Mutating a minibinder against a DUF3299 domain-containing protein

The target is a DUF3299 domain-containing protein from Cytophagaceae: MKYLRPFVLASLAVMSLAFVSARPGTFEPRLAERGPAEPRLAEPLLITWKDLTDVRFKKKWNDDIGMYFLYPTFGPAVKNLEGKKVILRGYMIPMTADGEMLVISQQPMAMCFFCGGSGPESIAQVKLSKPHRFKVDQVATIQGTLRLNATNIDELNYILDQASVLQ

The starting minibinder: MRRRRRREEEEEYAEKIRELLAKGMRQYLDAYEDDDDDDDDDDEDEREFAEAQAGYQLYRLFEKYNNR

The predicted pose of the binder on its target:
């Protein structure tokens, strides 16, 4: 009992799918080039917070603050991103009212920010090349040069330099 | 009049952020004080401390950039 399906549905589905798939203005980052082709150095890499989880923390005494402090040891997946232009989406947290100090976070501050899963690998500093005002927990897509910080306790472990807002 | 209202909104924003970060800092200090000296190399304890440290790092940034 399959006579009507292949004949009628195939014709209409092909026409509809071709129209929808050919939508102009739909732009997706080129993640599909991760196979045999090398990524172009001039093109930014779309990353996720999962790409930033290849890091271990070691507890070491810090004389300047008189406390133990966790220092990162970055793994090869994260080190391969160092110095590259990357694209990251997250929740914006302006640390100052004028937006001079910005943080991008995997989780919104309005939810339980300090609940489990919110380690130092889940936040990054954003240093914009041009000022932009964000509301707390505004979702944004940020492009910037990834810098890794293992030693300076006055900065976060991940930093996006010369960053710009894509959305 | 507008200038006073705008300044009040900025002060409310800073106070809300400070309150949230102070809660995180308290949680960090409690985790630090409850940590045994022996540090038995238990990865669960290190993860809990790492999660509390994210709040501490944000608190340090907030205090530094808001006139400290």
């Amino acid at each position: 009992m399959k006579y009507l399906r292949p004949f009628v549905l195939a014709s209409l589905a092909v026409m509809s799918l071709a129209f929808v798939s050919a939508r102009p203005g739909t732009f997706e980052p080129r993640l599909a080039e991760r196979g045999p082709a090398e990524p172009r150095l001039a093109e930014p890499l779309l990353i996720t917070w999962k790409d930033l989880t290849d890091v271990r923390f070691k507890k070491k005494w810090n004389d300047d603050i008189g406390m133990y402090f966790l220092y990162p040891t970055f793994g090869p997946a994260v080190k391969n991103l160092e110095g590259k232009k990357v694209i990251l989406r997250g929740y914006m947290i302006p640390m100052t009212a004028d937006g001079e100090m910005l943080v991008i976070s995997q989780q919104p501050m309005a939810m339980c920010f300090f609940c489990g899963g919110s380690g130092p690998e889940s936040i990054a500093q954003v240093k914009l090349s041009k000022p932009h005002r964000f509301k707390v927990d505004q979702v944004a897509t940020i492009q910037g040069t990834l810098r890794l910080n293992a030693t300076n306790i006055d900065e976060l472990n991940y930093i996006l330099d010369q960053a710009s807002v894509l959305q | 009049m507008r200038r006073r209202r705008r300044r009040e909104e900025e002060e409310e924003y800073a106070e809300k952020i400070r309150e949230l970060l102070a809660k995180g800092m308290r949680q960090y200090l409690d985790a630090y004080e409850d940590d045994d000296d022996d540090d038995d190399d238990d990865d669960e304890d290190e993860r809990e401390f790492a999660e509390a440290q994210a709040g501490y790092q944000l608190y340090r940034l907030f205090e530094k950039y808001n006139n400290r």

All structures here, and the direction of every change in binding, are computed predictions that no measurement has confirmed.

1. We begin with L20->Y, E46->Y and Q53->I in the binder. The mutant ranks about level with the start, which remains our working design. In helix 1, Y20 keeps leucine's contacts and adds hydrogen bonds to the target backbone at M109 and F113. In helix 2, Y46 reaches target F57, while I53 still rests on target F69 and L70 but loses glutamine's hydrogen bond to the L70 backbone. Gains and losses may cancel.

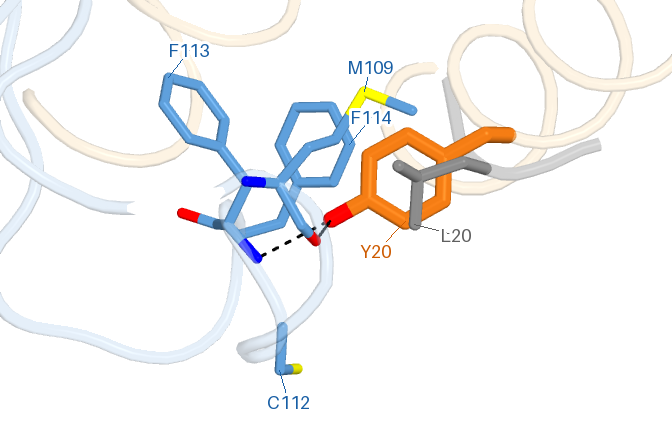
L20->Y beside target M109, C112, F113 and F114, with the old side chain gray, the new one orange and the target's residues blue. Dashes in these pictures mark polar contacts in a single prediction; the text counts only contacts that most of the models share.

2. Next come L21->K, E46->K and E51->S, and the mutant ranks worse. L21 and E46 only graze the target, whereas E51 lies against target G116 and S118 and hydrogen-bonds to the G117 backbone. The mutant cannot be placed reliably, so its contacts are unknown. Serine may be too short, or K21 may sit poorly near the target's nonpolar M95 and F114.

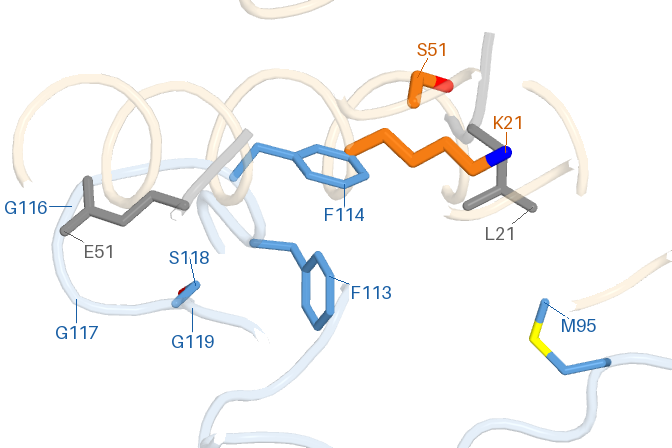
E51->S and L21->K, laid onto the working design's pose, near target M95, F114, G117 and S118.

3. With Y13->P, G24->F and Y65->N, predicted binding is essentially unchanged, and we keep the working design. P13 gives up most of tyrosine's contact with target V136, while F24 brings a ring against target F113 and F114, perhaps compensating. N65 meets target T96 and M101, as tyrosine does.

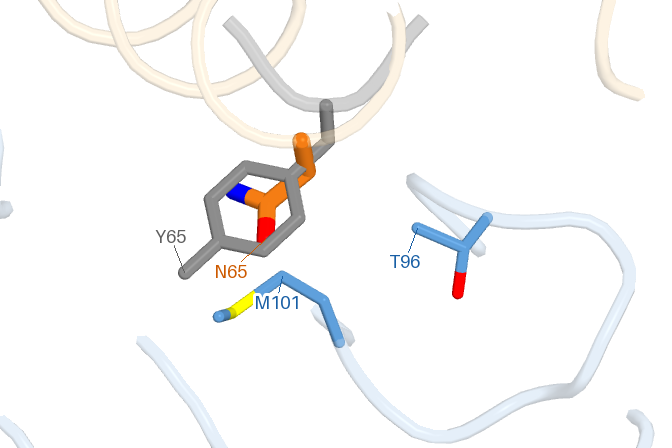
Y65->N beside target T96 and M101.

4. Now take D36->G, D39->N and F62->Y. The calculation favors this mutant, and it becomes the working design. The ring at binder position 62 shifts from target M95 to M101, binder I17 picks up M95, and binder Y65 gains a hydrogen bond to target D98. Neither loop position holds a lasting contact before or after, though thinning a crowded run of negative charges could help indirectly. We cannot separate these contributions.

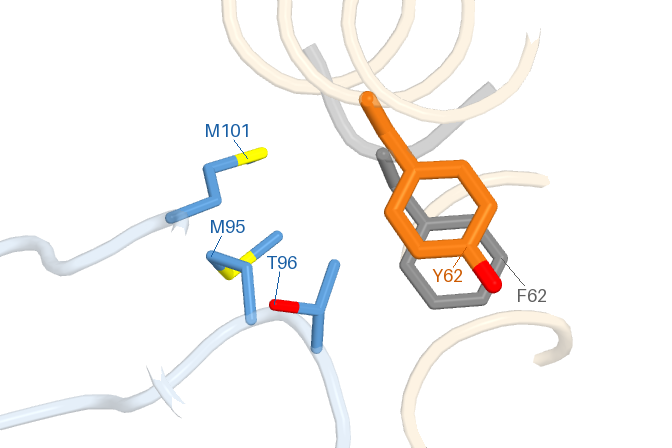
F62->Y beside target M95, T96 and M101.

5. The mutant with Y28->F, E46->F and E51->T scores below the working design. F28 stays on target M67 but, lacking a hydroxyl, loses the hydrogen bond to the target's Y68 backbone. T51 bonds to the backbone of target S118 instead of G117. F46 spreads over target F57, K58, K59 and L70, while binder F49 loses K59 and L70, so the new ring may simply displace a useful one.

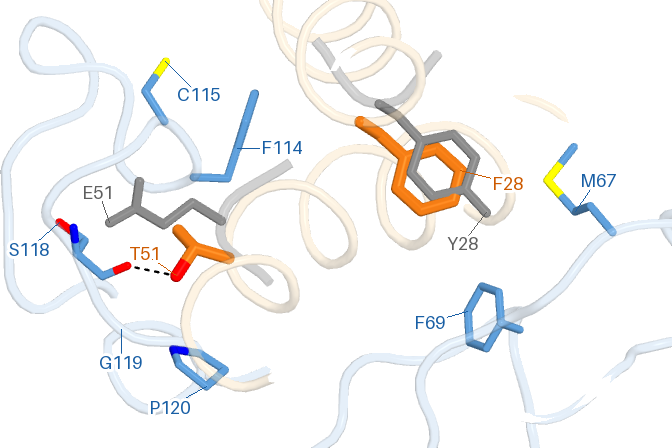
E51->T and Y28->F with target M67, F114 and S118.

6. Y32->A, F49->M and Y65->L are together predicted to impair binding. Alanine cannot reach target M67 and Y68 as Y32 does. L65 keeps target M101 but gives up T96, E100 and the hydrogen bond to D98. Since M49 still covers target K59 and L70, the missing tyrosines offer the more visible explanation.

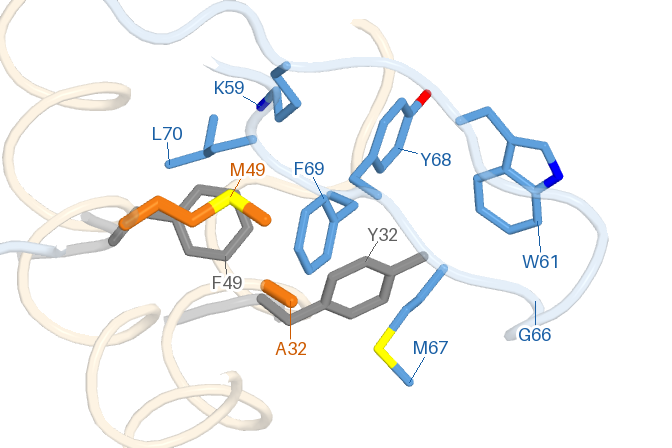
F49->M and Y32->A with target K59, M67, Y68 and L70.

7. We turn to F49->E, E51->Y and Q53->W, which rank far worse. No dependable complex emerges, so we reason from the old contacts. Glutamate puts a charge where F49 lies on target K59 and L70. Bulky rings replace E51 and Q53, which hydrogen-bond to the target backbone at G117 and L70, and there may be little room for them.

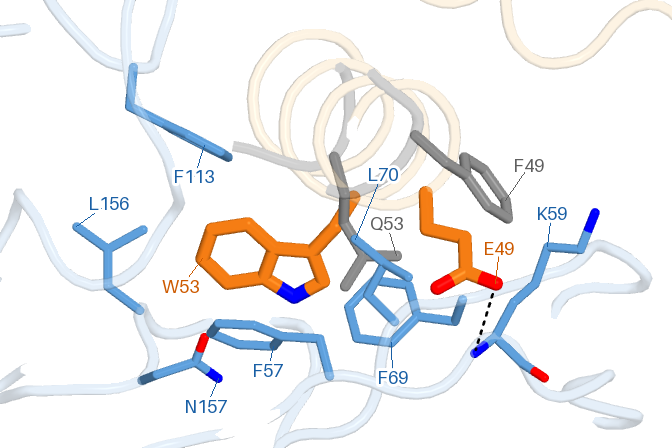
Q53->W and F49->E with target K59, F69 and L70.

8. The combination E46->K, R47->K and E51->L is disfavored by the calculation. K47 keeps arginine's charge yet loses its salt bridge to target E121. L51 touches target G117 and S118, but a hydrocarbon side chain cannot replace glutamate's hydrogen bond. K46 remains peripheral, and binder A54 comes away from target G119 and P120. A looser hold on this target loop is a plausible cause.

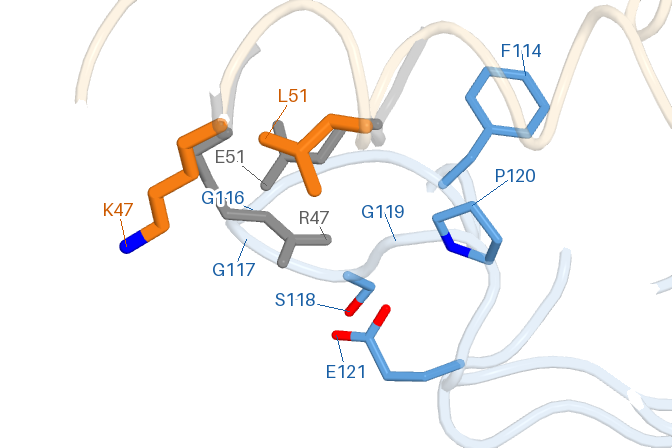
E51->L and R47->K with target G117, S118, P120 and E121.

9. With Y28->V, L29->F and Q53->E, the mutant scores far below the working design, and its position on the target is uncertain. L29 only brushes target M67, but Y28 and Q53 hydrogen-bond to the target strand's backbone at Y68 and L70. Neither valine's side chain nor a charged glutamate's can donate a hydrogen bond, which may matter along this strand.

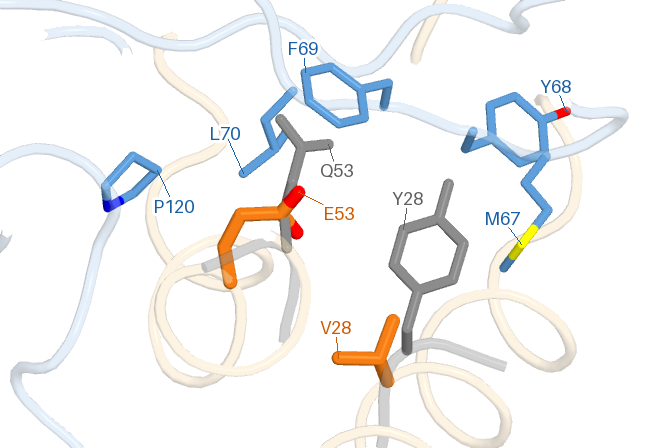
Q53->E and Y28->V with target M67, Y68, F69 and L70.

10. Consider A50->F, Q53->M and Y56->I, which the calculation strongly disfavors. We have no trustworthy model of the new contacts. In the working design, Q53 and Y56 both lean on target F69, and A50 sits near target F57, L70 and P120. A rigid ring might crowd that space, while the other mutations remove an amide and an aromatic partner for F69.

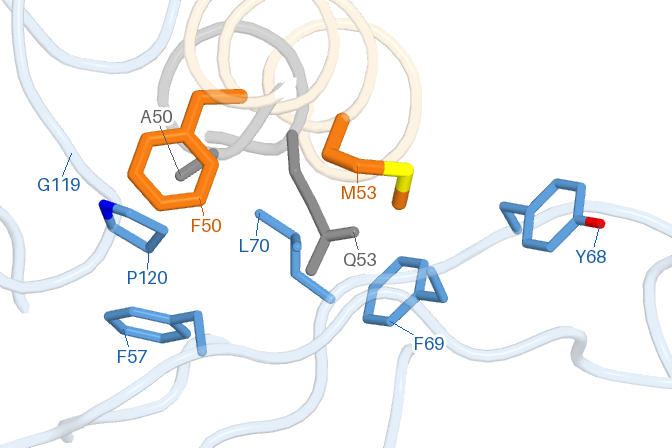
A50->F and Q53->M with target F57, F69, L70 and P120.

11. I17->Q, F49->W and Y65->H give a mutant that ranks worse. Q17 trades nonpolar contact with target M95 for a hydrogen bond to the P94 backbone. W49 keeps target K59 and L70 and adds Y68. H65 preserves tyrosine's packing but not its bond to target D98, and binder Y62 leaves target M101. With gains alongside losses, the contacts identify no clear cause.

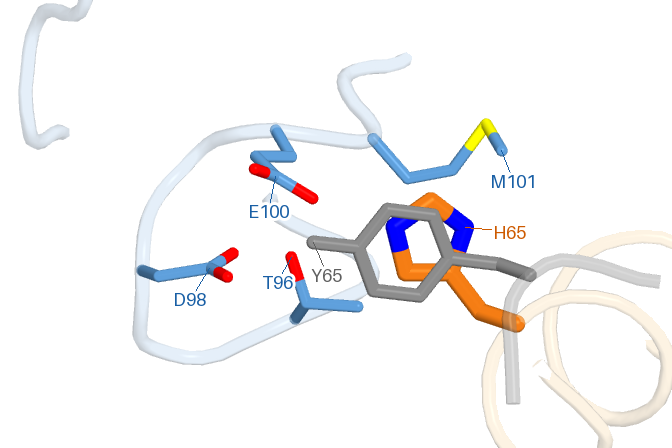
Y65->H beside target T96, D98, E100 and M101.

12. Next are K23->Y, L61->K and Y65->R, predicted to impair binding severely. The calculation settles on no reliable arrangement. K23 has no regular partner, but L61 nestles against target M101, Q125 and L156, and Y65 also covers M101. Bringing positive charges onto this largely nonpolar patch is probably costly, because they must shed water.

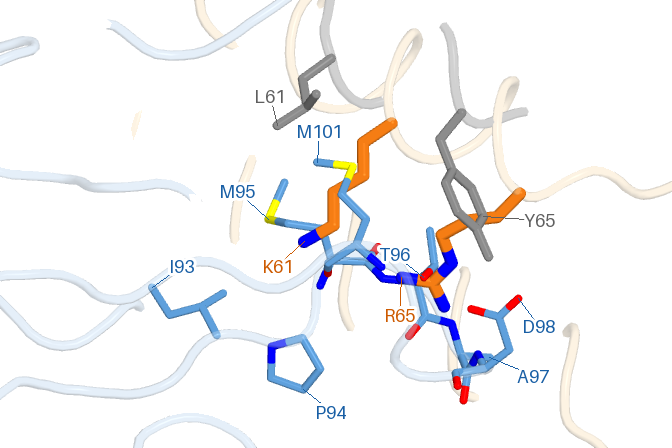
Y65->R and L61->K, laid onto the working design's pose, near target M95, T96, D98 and M101.

13. The mutant carrying Y32->R, E51->K and R68->P scores below the working design. R32 loses most of tyrosine's contact with target M67 and Y68, and the nearby salt bridge from binder D35 to target K59 disappears. K51 touches target G117 without the old hydrogen bond. Binder position 68 has no stable partner either way, so suspicion falls on the other mutations.

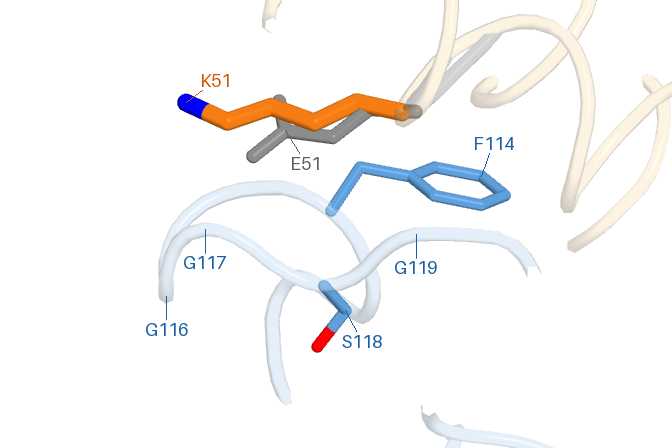
E51->K beside target G116, G117 and S118.

14. Now we have R47->V, R60->E and Y65->F, which rank far worse and yield no credible complex. The old arginines form salt bridges, R47 with target E121 and R60 with target D154. Valine cannot do that, and glutamate would be expected to repel D154. F65 also lacks the hydroxyl that bonds to target D98. Each mutation thus removes a partner for a target acid, a likely reason for the drop.

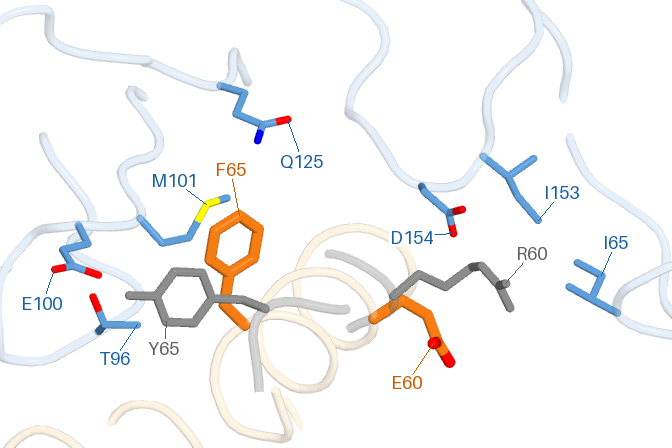
Y65->F and R60->E with target T96, M101, I153 and D154.

15. F49->L, A54->F and Y56->K are heavily disfavored by the calculation, and the new contacts cannot be read with confidence. Little A54 fits against target G119 and P120, where phenylalanine could wedge the proteins apart. The mutant also loses the rings that cover target L70 and F69, so crowding is only one candidate.

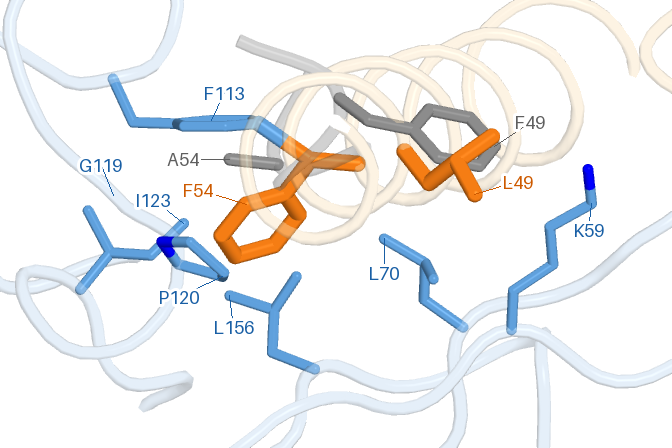
A54->F and F49->L with target K59, L70, G119 and P120.

16. E10->D, L20->Y and D35->A are together predicted to improve binding, and all enter the working design. D10 gains contact with target A97. Y20 lies against target M109 and F114 and hydrogen-bonds to the M109 backbone, which leucine's side chain cannot do. A35 gives up the salt bridge to target K59. Tyrosine is a tempting explanation, but it also appears in the neutral first mutant, so its companions seem to matter.

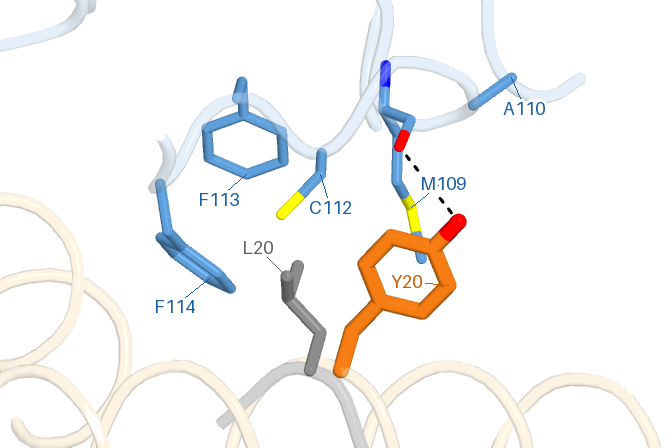
L20->Y beside target M109, F113 and F114.

17. With E48->A, A50->K and L61->I, the mutant scores above the working design and replaces it. K50 keeps alanine's contact with target F57, extends along L70 and P120, and forms a salt bridge with target E121 as binder R47 loses its own. Lysine's flexible stem and charged tip seem well matched here. I61 retains target M101 and L156, exchanging Q125 for D154 and E155, while binder position 48 stays off the interface. No mutation is tested alone.

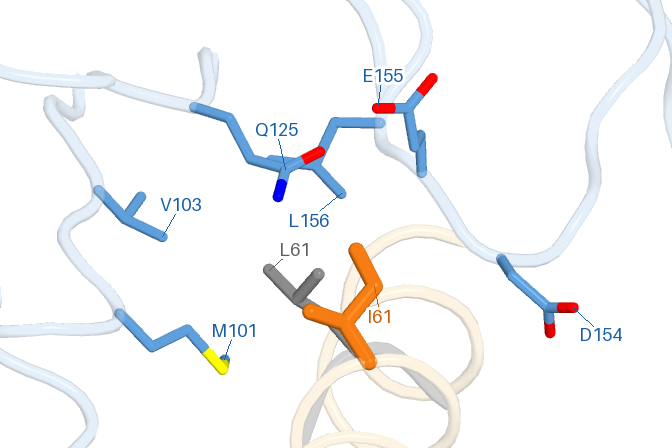
L61->I beside target M101, Q125, D154, E155 and L156.

18. Take R4->Y, Y32->A and A54->V. This mutant ranks worse. Binder position 4 has no lasting contact in either form. A32 loses most of tyrosine's packing with target M67 and Y68, plus a hydrogen bond to the Y68 backbone, and binder G36 and D38 release target K59. V54 touches target F113, G119, P120 and I123 more fully than alanine, but that either crowds the site or fails to offset the losses.

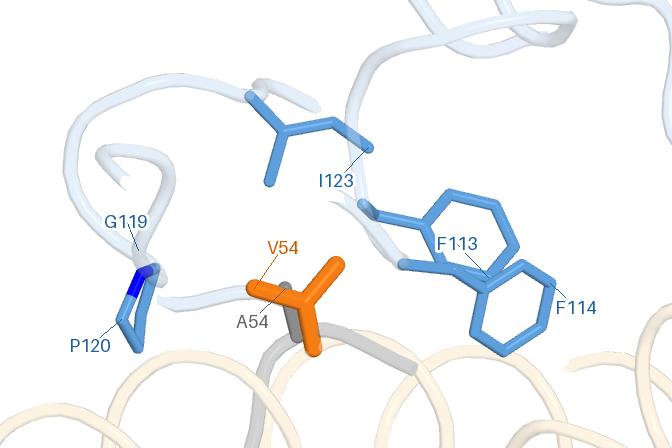
A54->V beside target F113, G119, P120 and I123.

The best design overall is mutant 17, which also carries the mutations of mutants 4 and 16. It ranks far better than the start, and its interface is predicted with confidence.

Its sequence: MRRRRRREEDEEYAEKIREYLAKGMRQYLDAYEDAGDDNDDDDEDERAFKEAQAGYQLYRIYEKYNNR

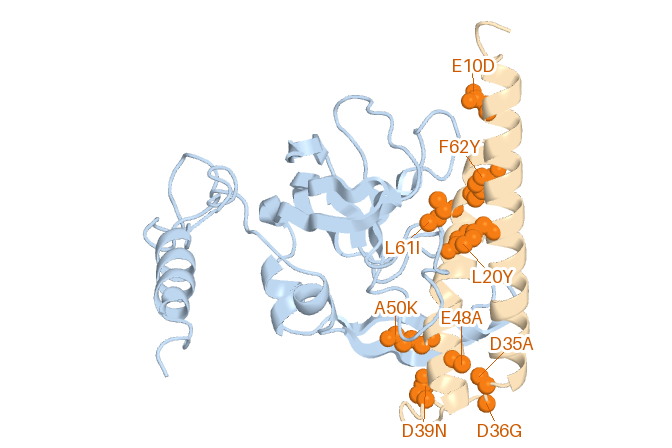
The whole final complex, with the target pale blue, the binder pale orange and side chains that differ from the start as orange spheres.

So what does this target want? Because the mutations come in groups, each preference is an inference. On binder helix 1, the predictions favor tyrosines that both pack and hydrogen-bond to backbone: Y20 at target M109 and F113, and Y32 at target M67 and Y68, with binder Y28 alongside. Nonpolar I17 and L21 cover target M95.

On helix 2, they favor aromatic F49 and Y56 and the amide of Q53 along target F69 and L70, although isoleucine at 53 is tolerated in one combination. Binder L58, I61 and Y62 cover the nonpolar surface formed by target M95, M101, F113, I123 and L156. Binder Y65 adds packing and a hydrogen bond to target D98, though asparagine there appears in a neutral mutant. Around this core, the predictions favor positive K50 and R60 opposite target E121 and D154, and E51 against the target's G117 backbone; every mutant replacing E51 ranks worse.

The predictions argue against removing the ring at binder position 32, replacing F49 or Y56, enlarging A54, charging position 61, or facing target D154 with an acid. Added contacts do not reliably make up for giving away established packing and hydrogen bonds.